The starting design was a 63-residue minibinder whose three helices and long first loop lay against its target, a peptidase C39-like family protein from Leptospira.

Target sequence: MQADHAGATPRDPSKQMVDDMLSTALGKGILNRNNHTSGGTELQTYDGNEMLNKEYGLTQHMLNKQEGLSFNDKKAAIQQAIQNGHIVNAGGTFNVAGVGAHRNAIVGYDSKGWIVFDPYGDANTKGYKGNGMFAHYEYGKFNLGGNQAYYVTKD

Starting binder: MDEEEEEAVEIMLRQQRRLEEGGVSFKRLTEEQARELARLNREVLPAGRPDAFPLLATAVLAR

Every structure and binding effect described here was computed, not measured.

Binder helix 1 rested on target Met133 and Phe134, and the following loop formed backbone hydrogen bonds with a target strand at Val107 and Tyr109. Helix 2 touched target Met17, Val18 and Phe117. Helix 3 set Pro50 and Phe53 against target Pro119, and Leu55 and Leu56 against target Met21. This design was the first template, the running best on which substitutions were made.

In round 1, L19Q left predicted binding about the same and was not kept. Leu19, in binder helix 1, had touched target Ile115 and Phe134, whereas glutamine reached only Ile115. Binder Pro54 meanwhile gained a backbone hydrogen bond to target Asn89. The leucine's contact with the aromatic ring appeared dispensable.

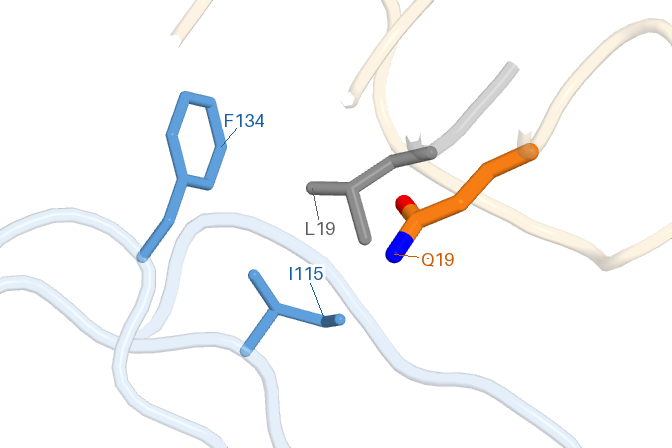
L19Q beside target Ile115 and Phe134, with the old side chain gray, the new one orange and target residues blue. These views use one predicted model apiece and draw its polar contacts as dashes; only those that persist from model to model count as bonds in the text.

V24P, in round 2, was predicted to bind more weakly. In the binder's loop, proline retained valine's contact with target Ile115 but not Asp110, and nearby binder Lys27 lost its hydrogen bond to target Gly85. Proline restricts the backbone, which may have hindered a loop pairing with a strand.

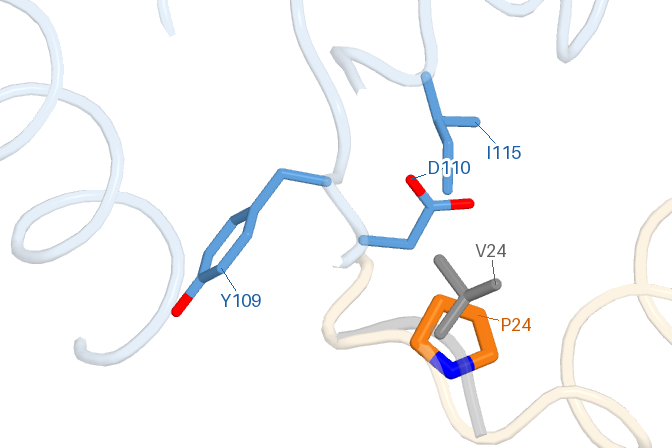
V24P with target Tyr109, Asp110 and Ile115.

Round 3 brought A47L, which was predicted to bind more tightly and became the template. Alanine in binder helix 2 had only grazed target Val18 and Asp19; leucine also brushed Leu22. Farther away, binder Arg63 gained contacts with target Asn84 and Gly85. The larger side chain may have covered more hydrophobic surface, though such light contacts explain little.

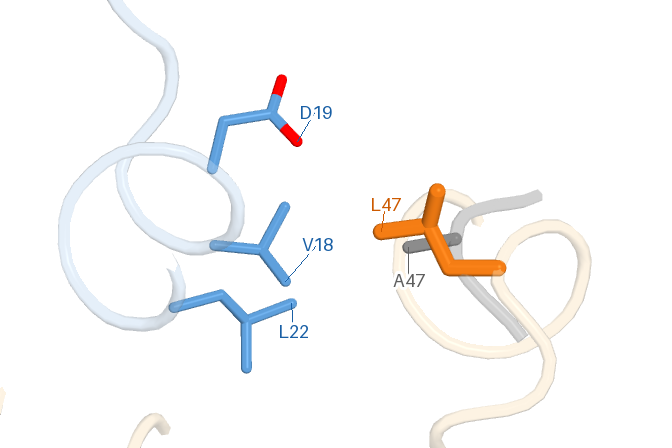
A47L with target Val18, Asp19 and Leu22.

With Q15R in round 4, the design was predicted to bind more tightly, and the substitution was carried forward. Glutamine in binder helix 1 had leaned on target Phe134. Arginine preserved that contact and added hydrogen bonds to the side chain of target Asn131 and the backbone of Asn131 and Met133. Its long reach and donor-rich guanidinium group probably suited this loop's oxygen atoms.

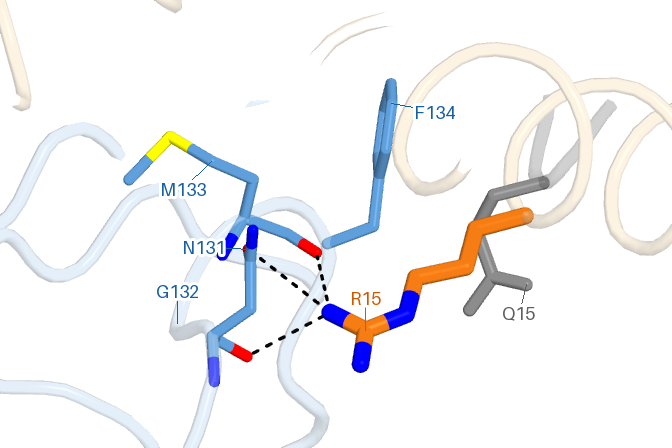
Q15R with target Asn131, Gly132, Met133 and Phe134.

Round 5 combined A59V+R63E, and the pair was predicted to bind more weakly. Binder Val59 met target Met21, Tyr56 and Leu58 but lacked alanine's backbone hydrogen bond to target Ala8. At the binder's C terminus, glutamate held the backbone link to target Lys154 while losing Asn84 and Gly85. The new packing apparently did not repay these losses, although either substitution could have been responsible.

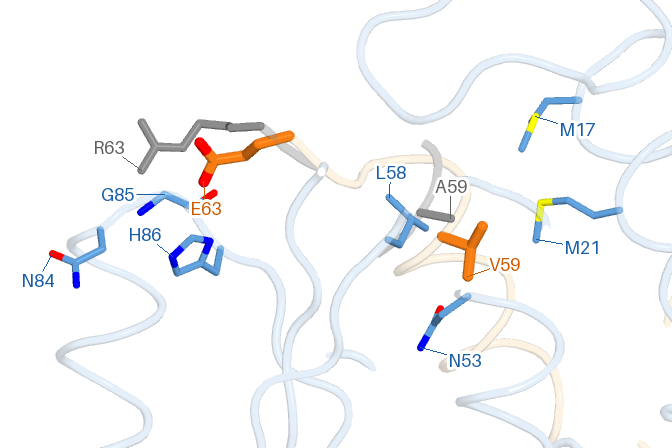
A59V+R63E with target residues including Met21, Leu58, Asn84 and Gly85.

In round 6, E43F+F53K was predicted to bind far more weakly. Binder Glu43 had touched target Val18, and binder Phe53 had nestled against target Phe117, Pro119 and Met133. The variant could not be placed reliably, so its contacts are unknown. Putting a charged lysine into that hydrophobic patch is a plausible cause, but it was not tested alone.

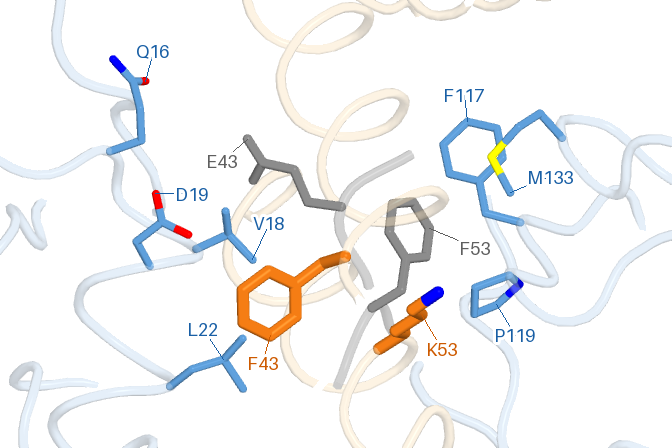
E43F+F53K with target residues including Val18, Phe117, Pro119 and Met133.

P50L, the only substitution of round 7, was predicted to bind much more weakly. Proline in binder helix 3 had contacted target Pro119 and Tyr120; leucine kept only Tyr120. Hydrophobicity alone seemed insufficient, and the compact ring may have both fitted the surface and organized the start of the helix.

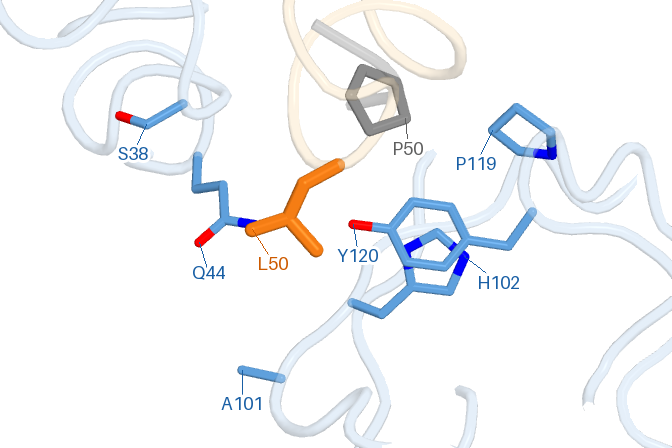
P50L with target residues including Pro119 and Tyr120.

Round 8 tried P50D+L55A, giving a design predicted to bind more weakly. Aspartate, like leucine before it, touched target Tyr120 but missed Pro119. Binder Leu55 had fitted against target Met21, Asn49 and Leu52, whereas alanine scarcely reached the target. Both losses could have mattered. The setback was milder than with P50L, perhaps because aspartate suits the start of a helix.

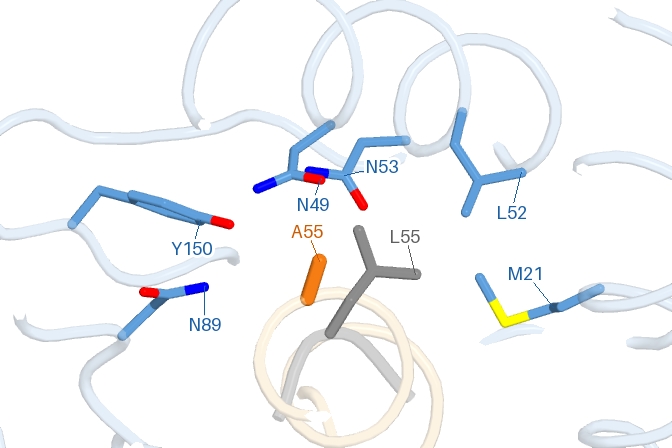
L55A with target residues including Met21, Asn49 and Leu52.

The F26Y+R63Y design of round 9 was predicted to bind far more weakly. Binder residue 26 stayed on target Phe134, but Tyr63 touched target Gly7 in place of arginine's partners Asn84, Gly85 and Lys154. Binder Thr58 also lost target Ile87 and Asn89. This suggests a disturbed C-terminal anchor, without excluding a cost from the new hydroxyl at position 26.

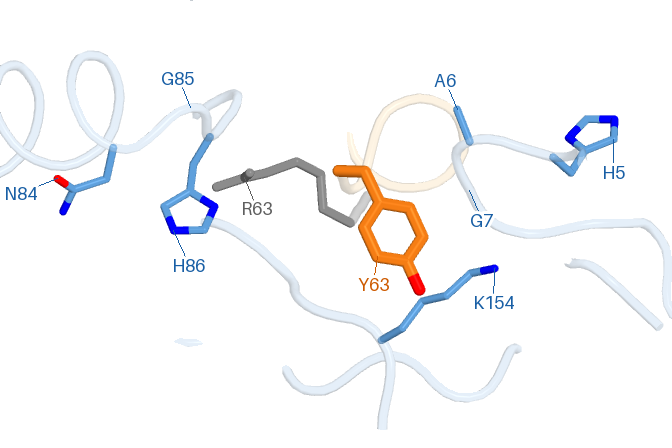
R63Y with target residues including Gly7, Asn84, Gly85 and Lys154.

In round 10, E36Q made little difference to predicted binding, and the template stood. Glutamate in binder helix 2 had no consistent partner. Glutamine touched target Val18, but binder Glu43 lost that same contact and sat near the like-charged target Asp19. Gains and losses may have cancelled.

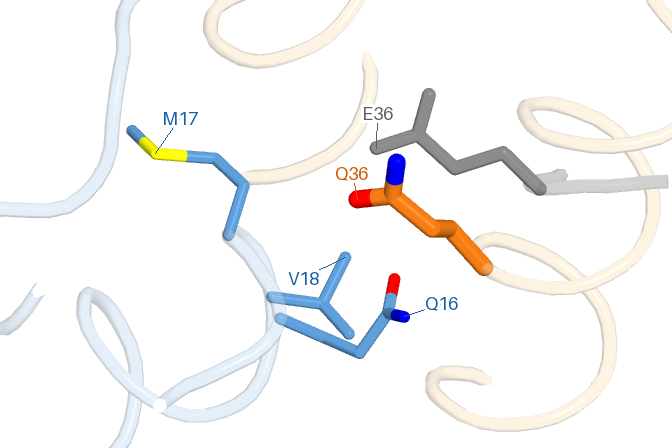
E36Q with target Gln16, Met17 and Val18.

F53Q+A59V, in round 11, was predicted to bind much more weakly. The binder shifted on the target. Its Gln53 touched target Tyr120 instead of Phe117, Pro119 and Met133, while its Val59 again met target Met21 and lacked the bond to Ala8. Both designs without binder Phe53 had now fared very poorly, suggesting that the ring mattered, though each carried a second substitution.

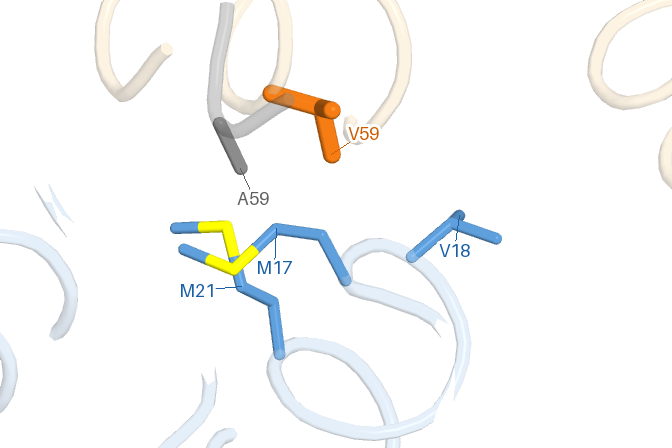
A59V with target Met17, Val18 and Met21, the old binder superimposed on the new pose.

Round 12 introduced M12K, which was predicted to bind far more weakly. Lysine in binder helix 1 maintained methionine's contact with target Met133 and added a hydrogen bond to its backbone. However, binder Arg15 lost its bonds to the backbone of target Asn131 and Met133, and binder Ile11 left Asn131. A second positive charge so near Arg15 may have disrupted a more valuable arrangement.

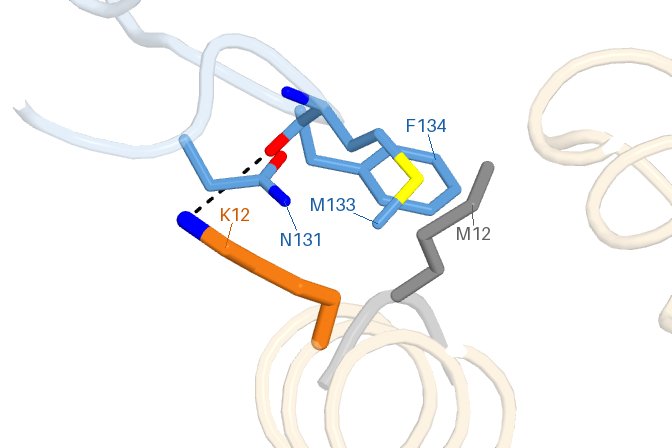
M12K with target Asn131, Met133 and Phe134, the old binder superimposed on the new pose.

In round 13, A8T+K27R was predicted to bind more tightly, and both substitutions joined the template. Threonine in binder helix 1 hydrogen-bonded to target Asn131, which alanine had only skimmed. In the binder's loop, arginine preserved lysine's contacts with target Ile87 and Val107 and added a hydrogen bond to the Gly85 backbone. Either new bond, or both, could account for the gain.

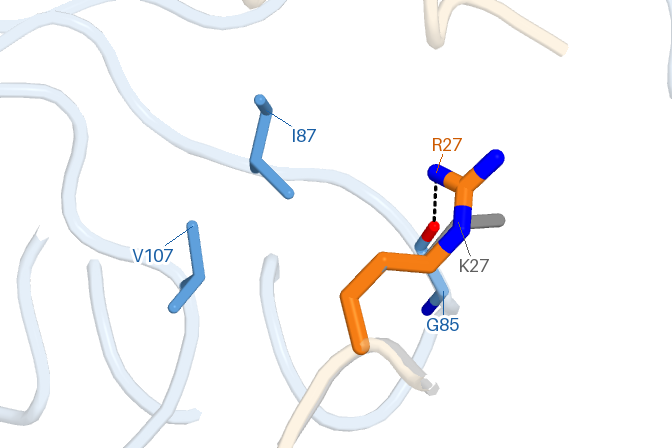
K27R with target Gly85, Ile87 and Val107.

With L29F+L40T in round 14, the design was predicted to bind much more weakly. Binder Leu29 had bridged target Phe117 and Phe134; phenylalanine touched only Phe134. Binder Thr40 contacted target Val18, where leucine had lightly brushed Met17 and Val18. Binder Thr8 and Arg15 also lost hydrogen bonds to target Asn131. The bulkier ring may have unsettled helix 1, though the two substitutions were not separated.

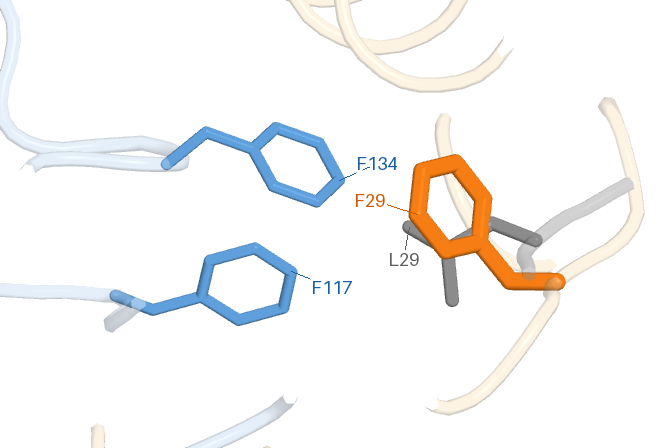
L29F with target Phe117 and Phe134.

Round 15 paired L37V+N41L, which was predicted to bind more tightly and was adopted. Both positions in binder helix 2 kept their partners, target Phe117 for residue 37 and target Pro119 and Met133 for residue 41. Elsewhere, contacts were lost, including binder Thr8's bond to target Asn131, so contacts alone do not explain the gain. Leucine may have matched this nonpolar patch better than an amide, though valine could have contributed too.

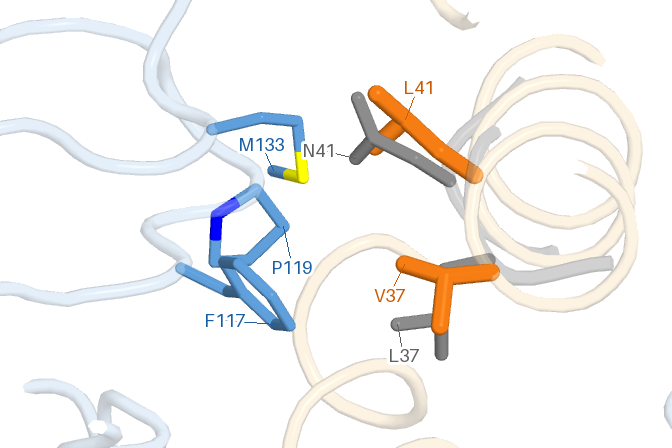
L37V+N41L with target Phe117, Pro119 and Met133.

In round 16, F26V+E36Q was predicted to bind about as tightly as the template and was not retained. Binder Val26 kept phenylalanine's contact with target Phe134 and also touched Val107 and Gly108, while binder residue 36 still had no consistent partner. An aromatic ring seemed unnecessary at position 26.

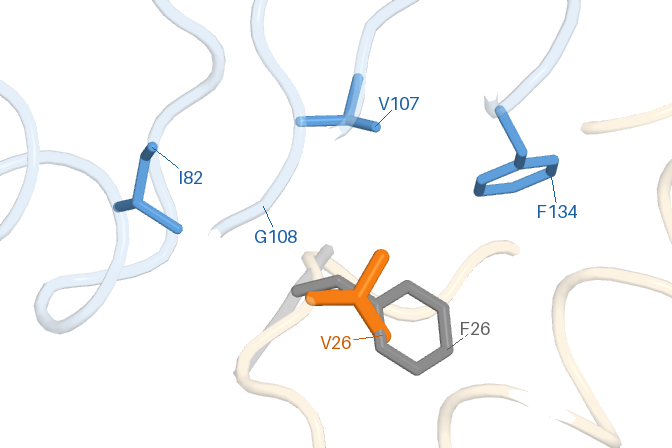
F26V with target Ile82, Val107, Gly108 and Phe134.

The best design was that of round 15, carrying A8T+Q15R+K27R+L37V+N41L+A47L. It was predicted to bind far more tightly than the start, with a confidently modelled interface.

Final binder: MDEEEEETVEIMLRRQRRLEEGGVSFRRLTEEQAREVARLLREVLPLGRPDAFPLLATAVLAR

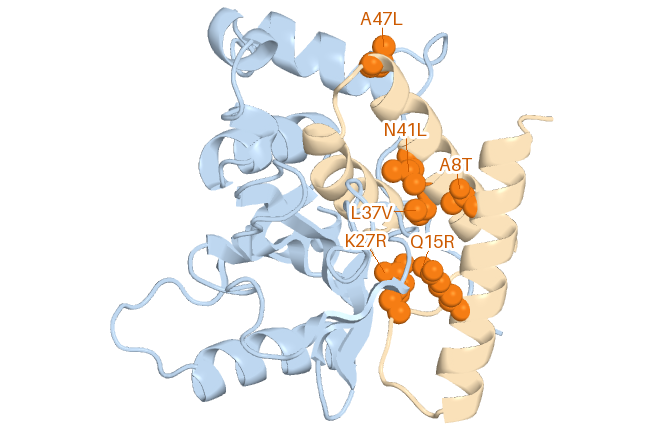
The final complex, with the target pale blue, the binder pale orange and side chains that differ from the start as orange spheres.

The predictions favor a binder that covers target Phe117, Pro119, Met133 and Phe134 with well-fitted nonpolar side chains, here the binder's Met12, Leu29, Val37, Leu41, Pro50 and Phe53. Along the target helix bearing Val18, Met21 and Leu22, they favor leucine at binder position 47, alongside the original Leu55 and Leu56. Around this core, long hydrogen-bond donors suit the target's loops: binder Arg15 at target Asn131 and Met133 and, less certainly, binder Arg27 at target Gly85.

Binder positions 19 and 36 tolerated glutamine, and 26 tolerated valine. The predictions disfavor lysine at 12, proline at 24 and leucine at 50. On the less direct evidence of paired substitutions, they also disfavor polar residues at 53, extra bulk at 29 or 59, a shortened side chain at 55, and replacing the binder's terminal Arg63.